Side-chain replacements in a nanobody against a Rikenellaceae BACON domain-containing protein

Target sequence: MKLKLITKLILVVPLLLGGTACQKQTVSEVHDTVVIKTTLAAKTPATLVGGGTDQITISATSDWSLEGEDWFTIEPASGTKGVSESTITTQPNTTGADRIGTIRLNAGSYTSTYTFTQAGK

Starting nanobody (VHH): QVQLVESGGGLVQAGGSLKVSCAASGRASRLKFMAWFRQAPGKEREFVSGIKKDGTTYYADSVKGRFTISRDNTKNTVSLQMDSLKPEDTAVYYCAARSFSGSYSFSPNSFAYWGQGTQVTVSS

Predicted complex (target, then binder):
């Protein structure tokens, strides 16, 4: 899995943290990285043989884009930093066999891939 | 990491011809579908024509028979030859691209990469 969720929260406070009771601490550990969370688990609508629609959530620290495969769409396929929601819509699977879909995420210099399986029957 | 740059726009009289081109750079080999959209003042961006990496073409009804899209996969360029131009073809023409080739949606939102646009003006 190439998705990395790195979240640092700057929190202070307290610990008198070596004299820093209210010192803000950087909790962020992510360079231009993003989190993609997807509902694409076995037997969700988009993974069924007949195809369907599911949601994915992008939380990005930069502008981002998504790339997919010939048999599904992702809309929107790009966006600005922050939290966004994209819809994935899969076509019916007429190949007779399970197929693996790949979603590639780009954000700044960060890239990552996510995979799911659409049932063949 | 794809950049799209259009060229070839301009002013032409009705009935004339014009060719616009789009060069893709960066990770352009992954672009399975490239397309032209256009946007006239006060209107929404609309699909004009698209082409898959295998050469399969698509046209909006309003341009069928007048426009011809072509693609050079070795140069990662796409071109739109526009013949028999009409004043209603006046618009900013945008090159767009995506990594999947499915033809079941040409919504602008399904395209991850966009050029800056080139103005085409057709005078009567």
């Amino acid at each position: 899995m190439k998705l990395k969720l790195i979240t640092k929260l700057i929190l202070v406070v307290p610990l008198l943290l070596g004299g820093t009771a209210c010192q803000k601490q950087t909790v962020s550990e992510v360079h231009d990285t993003v989190v993609i969370k997807t509902t694409l688990a076995a037997k969700t609508p988009a993974t069924l043989v007949g195809g369907g629609t599911d949601q994915i959530t992008i939380s990005a620290t930069s502008d981002w884009s998504l790339e997919g495969e010939d048999w599904f769409t992702i809309e929107p396929a790009s966006g600005t930093k922050g939290v966004s929601e994209s819809t994935i819509t899969t076509q019916p699977n007429t190949t007779g066999a399970d197929r693996i879909g790949t979603i590639r995420l780009n954000a700044g210099s960060y890239t990552s891939t996510y995979t799911f399986t659409q049932a063949g029957k | 990491q794809v950049q799209l740059v259009e060229s070839g726009g301009g002013l032409v009289q009705a009935g004339g011809s014009l060719k616009v081109s789009c060069a893709a750079s960066g990770r352009a080999s992954r672009l399975k579908f490239m397309a032209w959209f256009r946007q006239a003042p006060g209107k929404e961006r609309e699909f004009v024509s698209g082409i898959k990496k295998d050469g399969t073409t698509y046209y909006a009804d309003s341009v069928k028979g007048r426009f011809t899209i072509s693609r050079d996969n070795t140069k990662n360029t796409v071109s739109l030859q526009m013949d028999s131009l009409k004043p209603e073809d006046t618009a900013v023409y945008y090159c767009a691209a995506r990594s999947f080739s499915g033809s079941y949606s040409f919504s602008p939102n399904s395209f991850a990469y966009w050029g800056q646009g080139t103005q085409v003006t057709v005078s009567s």

The target is a BACON domain-containing protein from Rikenellaceae, possibly one domain of it. The site centres on the strands and loops from target Ser65 to Ser78, with neighbours including Gln91, Arg104 and Asn106. All structures and outcomes here are a model's predictions, plausible but untested by experiment.

Numbering is sequential along each chain and follows no antibody scheme. Replacements are always in the nanobody, whose binding loops are called CDRs, and target residues are labelled as such. Each variant is compared with the parent sequence, the best design so far, which changes only when stated.

1. Q: The starting nanobody has no reliable placement on the target, so its contacts are unknown. What does Ser99→Lys + Phe100→Leu + Ser105→Asp in CDR3 do? A: Predicted affinity falls. The placement remains uncertain, so no contact explains the loss.

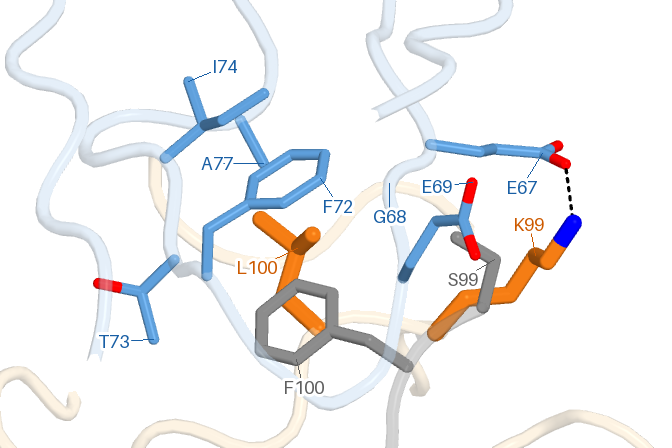
Phe100→Leu and Ser99→Lys are shown near target Glu67, Glu69 and Phe72, with old side chains gray, new ones orange and target residues blue. These views use one predicted model apiece and draw its polar contacts as dashes; only those that persist from model to model count as bonds in the text.

2. Q: With no parent contacts to go on, how does Phe100→Gln + Ser110→Leu in CDR3 fare? A: It gives a predicted loss, again without a settled pose. Both variants so far remove the Phe100 ring, which may matter, though neither isolates it.

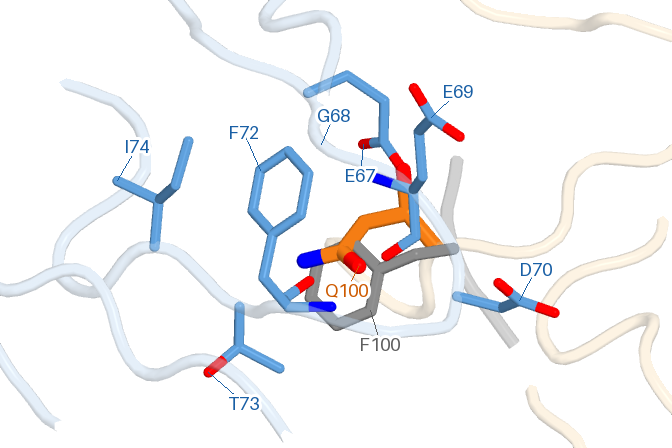
Phe100→Gln is shown with target Asp70, Phe72, Thr73 and Ile74.

3. Q: Tyr104 and Ser105 in CDR3 likewise have no assignable partners. What follows from Tyr104→Phe + Ser105→Arg? A: Predicted binding is improved, and both replacements enter the parent sequence. A defined pose appears, with Phe104 against target Phe72, Thr73, Thr89 and Gln91. Arg105 lies along target Thr73 and forms a salt bridge with target Glu75. Charge pairing and a less polar ring may both help to seat the loop.

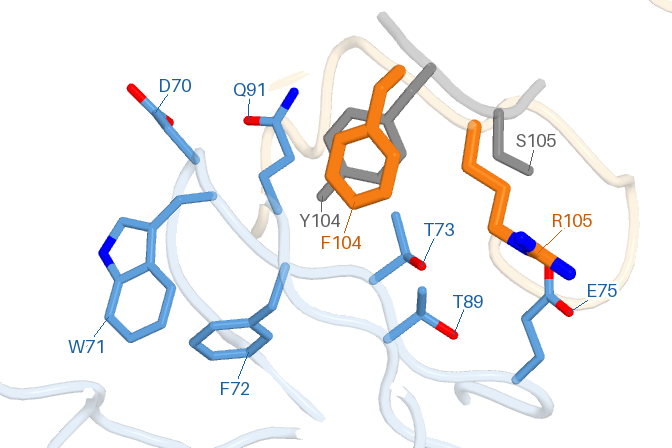
Tyr104→Phe + Ser105→Arg is shown with target Phe72, Thr73, Glu75 and Gln91.

4. Q: Gly102 in CDR3 makes a backbone-to-backbone hydrogen bond with target Asp70, and Phe104 covers the patch around target Phe72. What does Gly102→His + Phe104→Pro do? A: Predicted affinity rises sharply, and both are carried forward. The pose shifts. His102 hydrogen-bonds to the backbone of target Asp70 and rests against target Trp71, Phe72, Thr73 and Gln91, while Pro104 has no lasting contact. Histidine seems to take over much of the phenylalanine's patch, and proline may stiffen the loop. Elsewhere, Arg27 in CDR1 gains a salt bridge to target Glu67 and meets the like-charged target Arg104, while Ser99 and Phe100 lose packing along target Glu67 to Glu69.

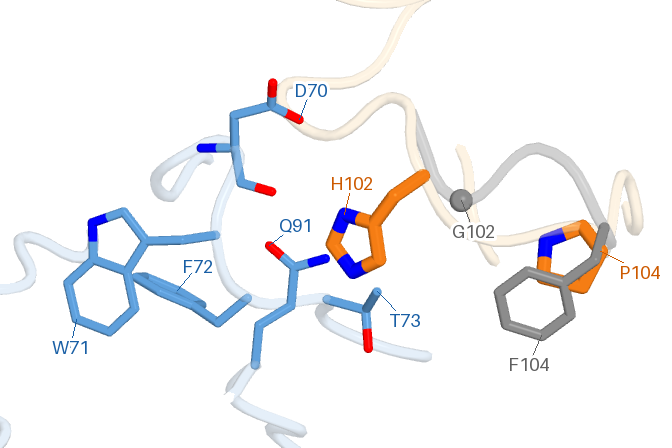
Gly102→His + Phe104→Pro is shown with target Asp70, Trp71, Phe72 and Gln91, the old binder laid onto the new pose.

5. Q: Arg30 in CDR1 forms a salt bridge with target Glu69, and Ala112 in CDR3 grazes target Ser65, Leu66, Ala77 and Ser78. What comes of Arg30→Leu + Ala112→Arg? A: A large predicted loss follows, and the pose becomes uncertain. Leucine cannot pair with a carboxylate, and arginine may be too bulky for the alanine's space.

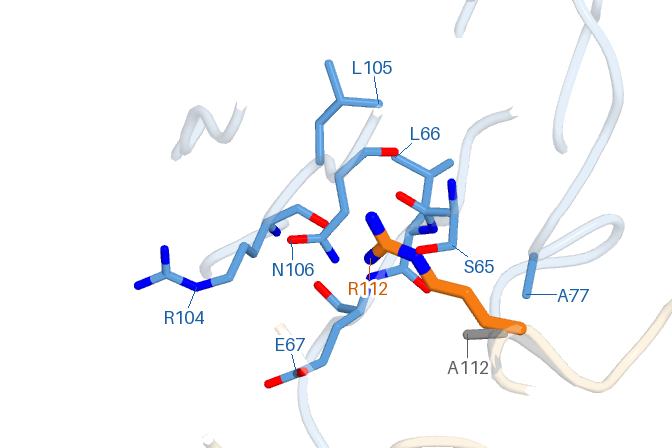
Ala112→Arg is shown near target Ser65, Leu66, Glu67 and Ala77, overlaid on the parent's pose.

6. Q: In CDR3, Ser110 touches target Glu75, while Tyr113 lies against target Glu67 and hydrogen-bonds to it and to target Asn106. How does Ser110→Gly + Tyr113→Leu fare? A: Predicted binding is greatly reduced, with no dependable placement. Glycine may loosen the loop, and leucine offers neither the flat ring nor the hydroxyl of tyrosine.

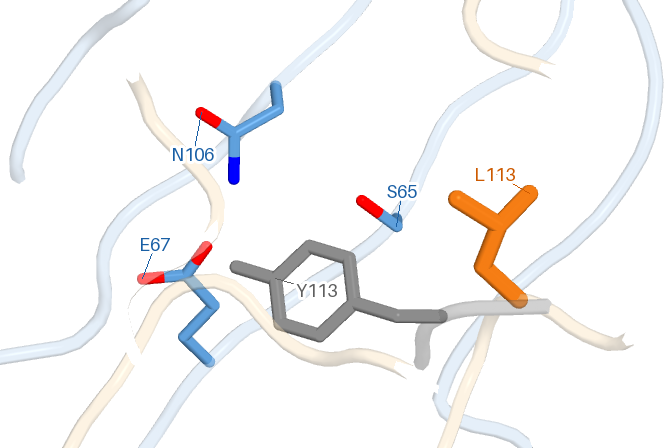
Tyr113→Leu is shown with target Ser65, Glu67 and Asn106.

7. Q: His102 contacts target Asp70 to Thr73 and Gln91, whereas its CDR3 neighbours Pro104 and Phe106 have no persistent partners. What does His102→Ser + Pro104→Asp + Phe106→Pro do? A: Predicted affinity falls steeply, and no clear pose remains. Possible causes include lost ring packing, a relocated proline reshaping the loop, and added negative charge near an acidic surface.

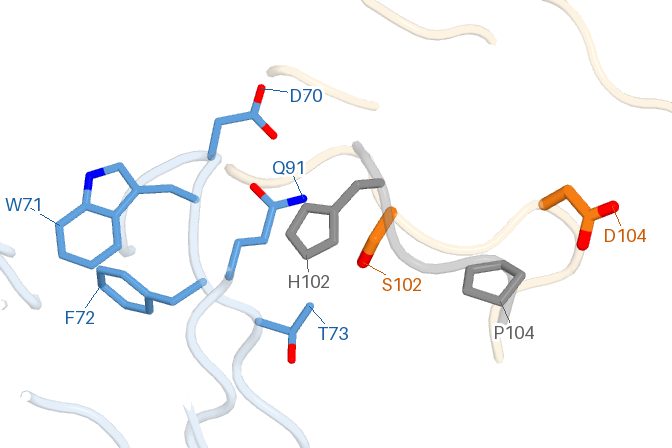
His102→Ser and Pro104→Asp are shown near target Asp70, Trp71 and Phe72, overlaid on the parent's pose.

8. Q: Arg105 pairs with target Glu75, which Ser110 also touches. What is the effect of Arg105→Gly + Ser110→Ala? A: The predicted loss is large, and the nanobody cannot be placed reliably. Removing the salt bridge probably contributes, perhaps along with extra flexibility and the missing serine hydroxyl.

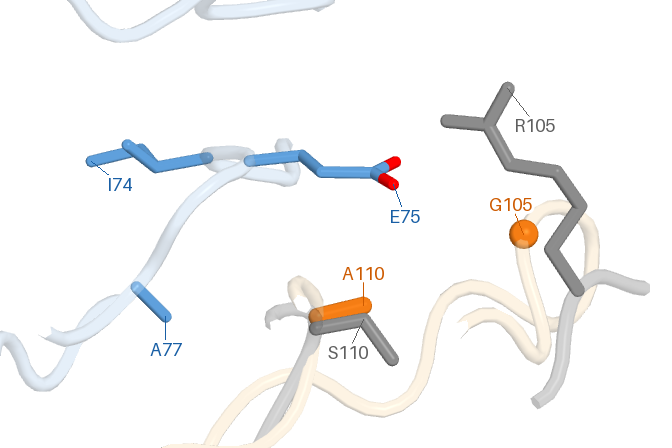
Arg105→Gly + Ser110→Ala is shown with target Ile74, Glu75 and Ala77.

9. Q: Lys32 in CDR1 leans on target Asp70, and Ser101 in CDR3 hydrogen-bonds to that residue through both backbone and side chain. What follows from Lys32→Ser + Ser101→Asp? A: Predicted binding drops sharply, leaving the pose unresolved. The pair removes a positive charge and adds a negative one beside target Asp70, so repulsion is a likely cause.

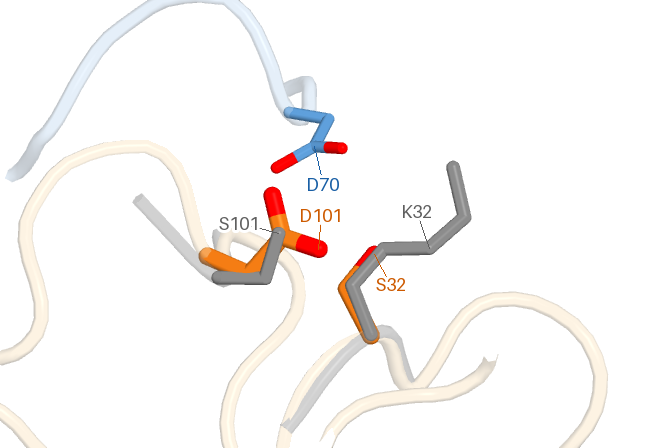
Lys32→Ser + Ser101→Asp is shown near target Asp70, overlaid on the parent's pose.

10. Q: His102 sits on the patch around target Trp71, and Ala112 lightly touches the one around target Ala77. How does His102→Ala + Ala112→Ser fare? A: It brings a large predicted loss and an uncertain placement. Alanine cannot supply histidine's ring packing or a side-chain hydrogen bond, a plausible explanation, though Ser112 may share the blame.

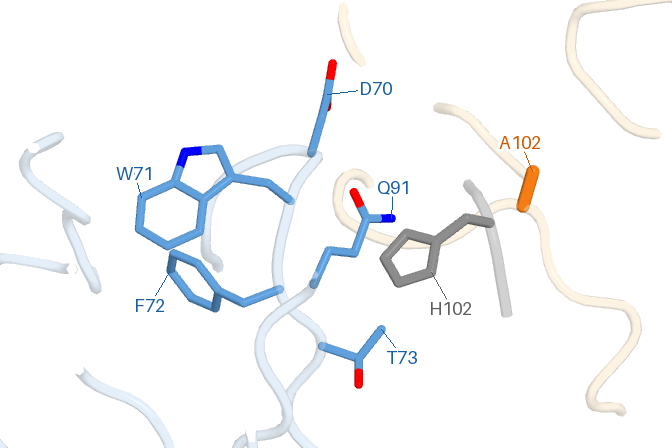
His102→Ala is shown with target Asp70, Trp71, Thr73 and Gln91.

11. Q: Ser101 bonds to target Asp70, Ser103 brushes target Thr73 and Glu75, and Tyr113 bonds to target Glu67 and Asn106. What does Ser101→Ala + Ser103→Thr + Tyr113→Ile do? A: Predicted affinity falls far below that of the parent sequence, and no firm pose emerges. Two hydrogen-bonding hydroxyls and an aromatic ring disappear together, and any of them could matter.

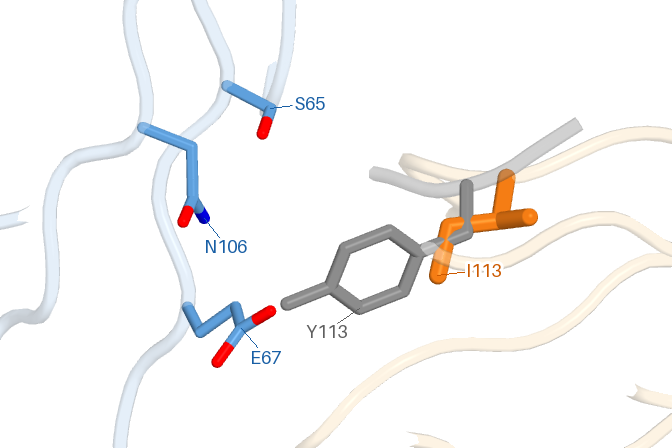
Tyr113→Ile is shown with target Ser65, Glu67 and Asn106.

12. Q: Arg105 has its salt bridge to target Glu75, and Ala112 just reaches target Ser65 and Ala77. What comes of Arg105→Tyr + Ala112→Thr? A: Predicted binding is much reduced, with the placement undefined. Tyrosine supplies bulk without charge, and branched threonine may crowd position 112.

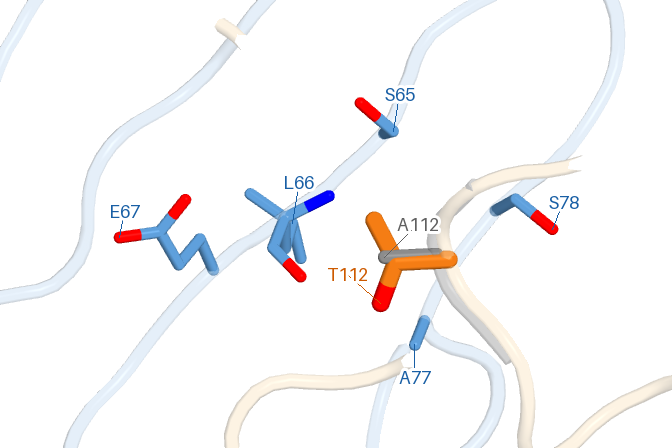
Ala112→Thr is shown near target Ser65, Leu66, Ala77 and Ser78, overlaid on the parent's pose.

13. Q: Arg30 pairs with target Glu69, while Ala112 skims target Leu66 and Ala77. What is the effect of Arg30→Asn + Ala112→Asn? A: The result is a large predicted loss without a settled pose. As in variant 5, a salt bridge is removed while position 112 grows, so the two possible causes remain entangled.

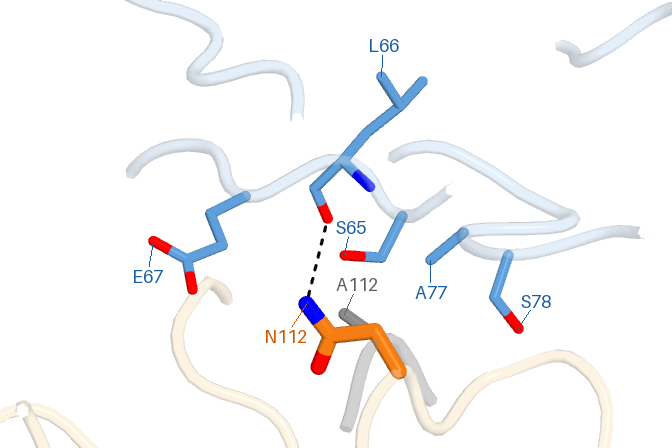
Ala112→Asn is shown with target Ser65, Leu66, Ala77 and Ser78.

14. Q: His102 bonds to the backbone of target Asp70 and covers the adjoining patch, and Arg105 pairs with target Glu75. How does His102→Ser + Arg105→Gly fare? A: Predicted affinity falls, though a defined pose survives. Ser102 keeps the hydrogen bond but loses the packing, Gly105 has no stable contact, and Ser110 leaves target Glu75. New contacts may partly compensate: Gln1 bonds to the backbone of target Gly108, Ser99 meets target Glu67, and Ala112 settles against target Ala77. Since both replacements are compatible with a pose here, the steeper losses in variants 7 and 8 may owe something to their other changes.

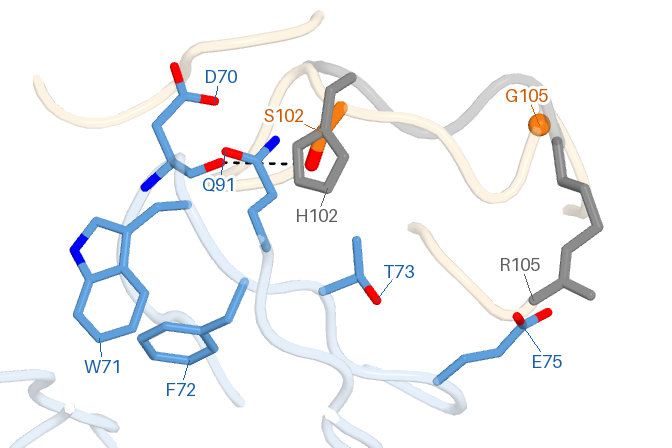
His102→Ser + Arg105→Gly is shown with target Asp70, Trp71, Thr73 and Glu75.

15. Q: Asn109 in CDR3 rests on target Pro76 and shares a backbone hydrogen bond with target Ala77, which Ala112 grazes. What follows from Asn109→Thr + Ala112→Ile? A: Predicted binding is severely reduced, and the pose is no longer reliable. Both new side chains branch close to the backbone, which may distort this stretch or crowd the target.

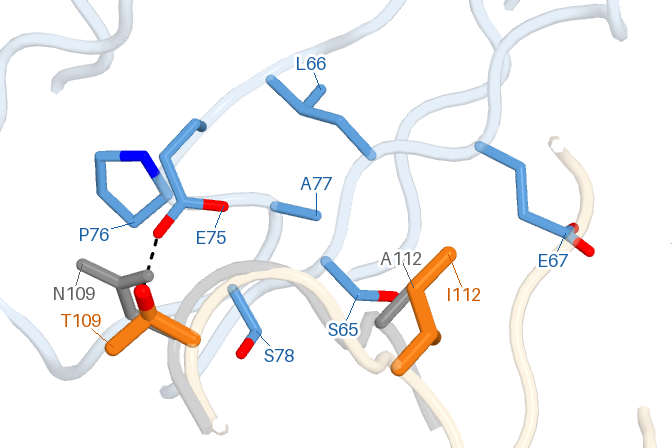
Asn109→Thr + Ala112→Ile is shown with target Leu66, Pro76, Ala77 and Ser78.

16. Q: Lys32 touches target Asp70, Asn109 contacts target Pro76 and Ala77, and Tyr113 bonds to target Glu67 and Asn106. What does Lys32→Arg + Asn109→Arg + Tyr113→Phe do? A: It gives a predicted gain, and all three join the parent sequence. Arg32 lies against target Glu69 and Asp70 and bonds to the backbone of target Gly68. Arg109 keeps the asparagine's contacts and adds a salt bridge to target Glu75, where Ser110 loses its packing. Phe113 gives up the hydrogen bonds but stays against target Glu67, joined by Ser99. The arginines plausibly suit the acidic surface, and the tyrosine hydroxyl appears dispensable here, though no replacement is tested alone.

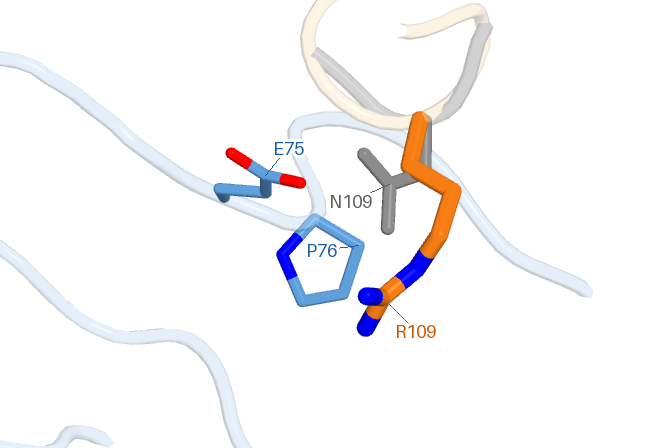
Asn109→Arg is shown with target Glu75 and Pro76.

17. Q: Arg105 still pairs with target Glu75, and Ser110 now only brushes target Ile74, Glu75 and Ala77. What comes of Arg105→Trp + Ser110→Arg? A: Predicted affinity falls sharply. Trp105 rests on target Glu75 and Arg110 forms a salt bridge with it, but Arg32 loses its bond to target Gly68, and Phe100 loses its packing against target Phe72 and Ile74. Moving the charge while adding a bulky ring seems to unseat other parts of the interface.

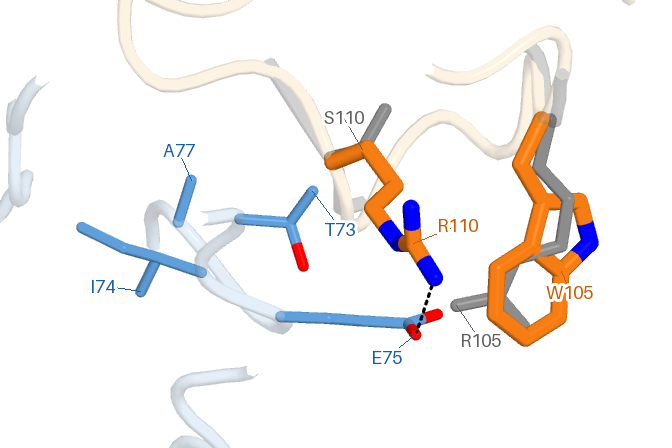
Arg105→Trp + Ser110→Arg is shown with target Thr73, Ile74, Glu75 and Ala77.

18. Q: Arg27 lies against the like-charged target Arg104, while Ser99 touches target Glu67 and Gly68 and bonds to the latter's backbone. How does Arg27→Gln + Ser99→Leu fare? A: There is a large predicted loss, with no trustworthy pose. Any relief from repulsion is apparently outweighed, perhaps because leucine needs more room and lacks a hydroxyl, or because Arg27 offers useful charge near an acidic site.

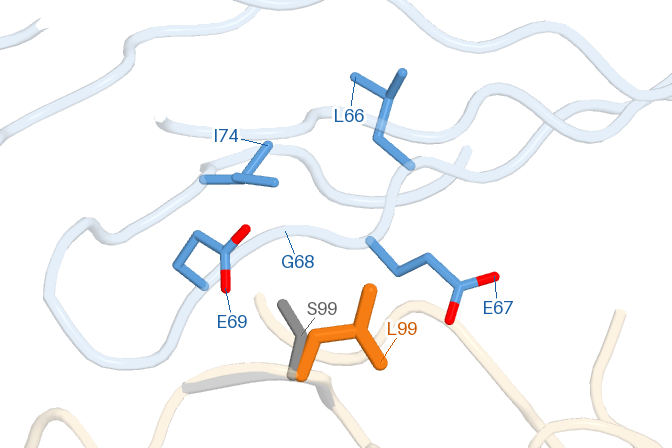
Ser99→Leu is shown near target Glu67, Gly68 and Ile74, overlaid on the parent's pose.

The best design overall is variant 16, with a confidently modelled interface and predicted binding far better than at the start. It carries Lys32→Arg + Gly102→His + Tyr104→Pro + Ser105→Arg + Asn109→Arg + Tyr113→Phe.

Final sequence: QVQLVESGGGLVQAGGSLKVSCAASGRASRLRFMAWFRQAPGKEREFVSGIKKDGTTYYADSVKGRFTISRDNTKNTVSLQMDSLKPEDTAVYYCAARSFSHSPRFSPRSFAFWGQGTQVTVSS

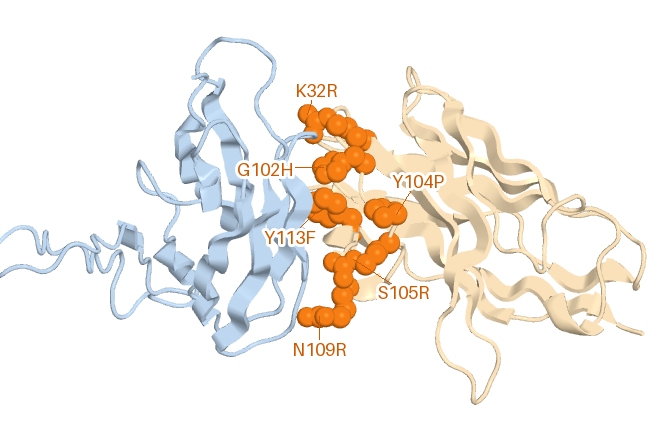
The final complex is shown with the target pale blue, the nanobody pale orange and side chains that differ from the start as orange spheres.

The predictions favor positive side chains placed precisely along the target's acidic stretch: Arg30 and Arg32 by target Glu69 and Asp70, and Arg105 and Arg109 at target Glu75. They also favor rings, with Phe100 and His102 covering target Asp70 to Ile74 and Phe113 against target Glu67. Small hydrogen-bonding serines suit nanobody positions 99 and 101, Pro104 may support the loop's shape, and the backbones of Arg109 and Phe111 bond to target Ala77 and Ser78.

The predictions disfavor adding aspartate to CDR3, removing the interface arginines, trading those rings for small or aliphatic side chains, and enlarging Ser99 or Ala112. Every variant combines replacements, so each of these preferences is an inference from the overall pattern.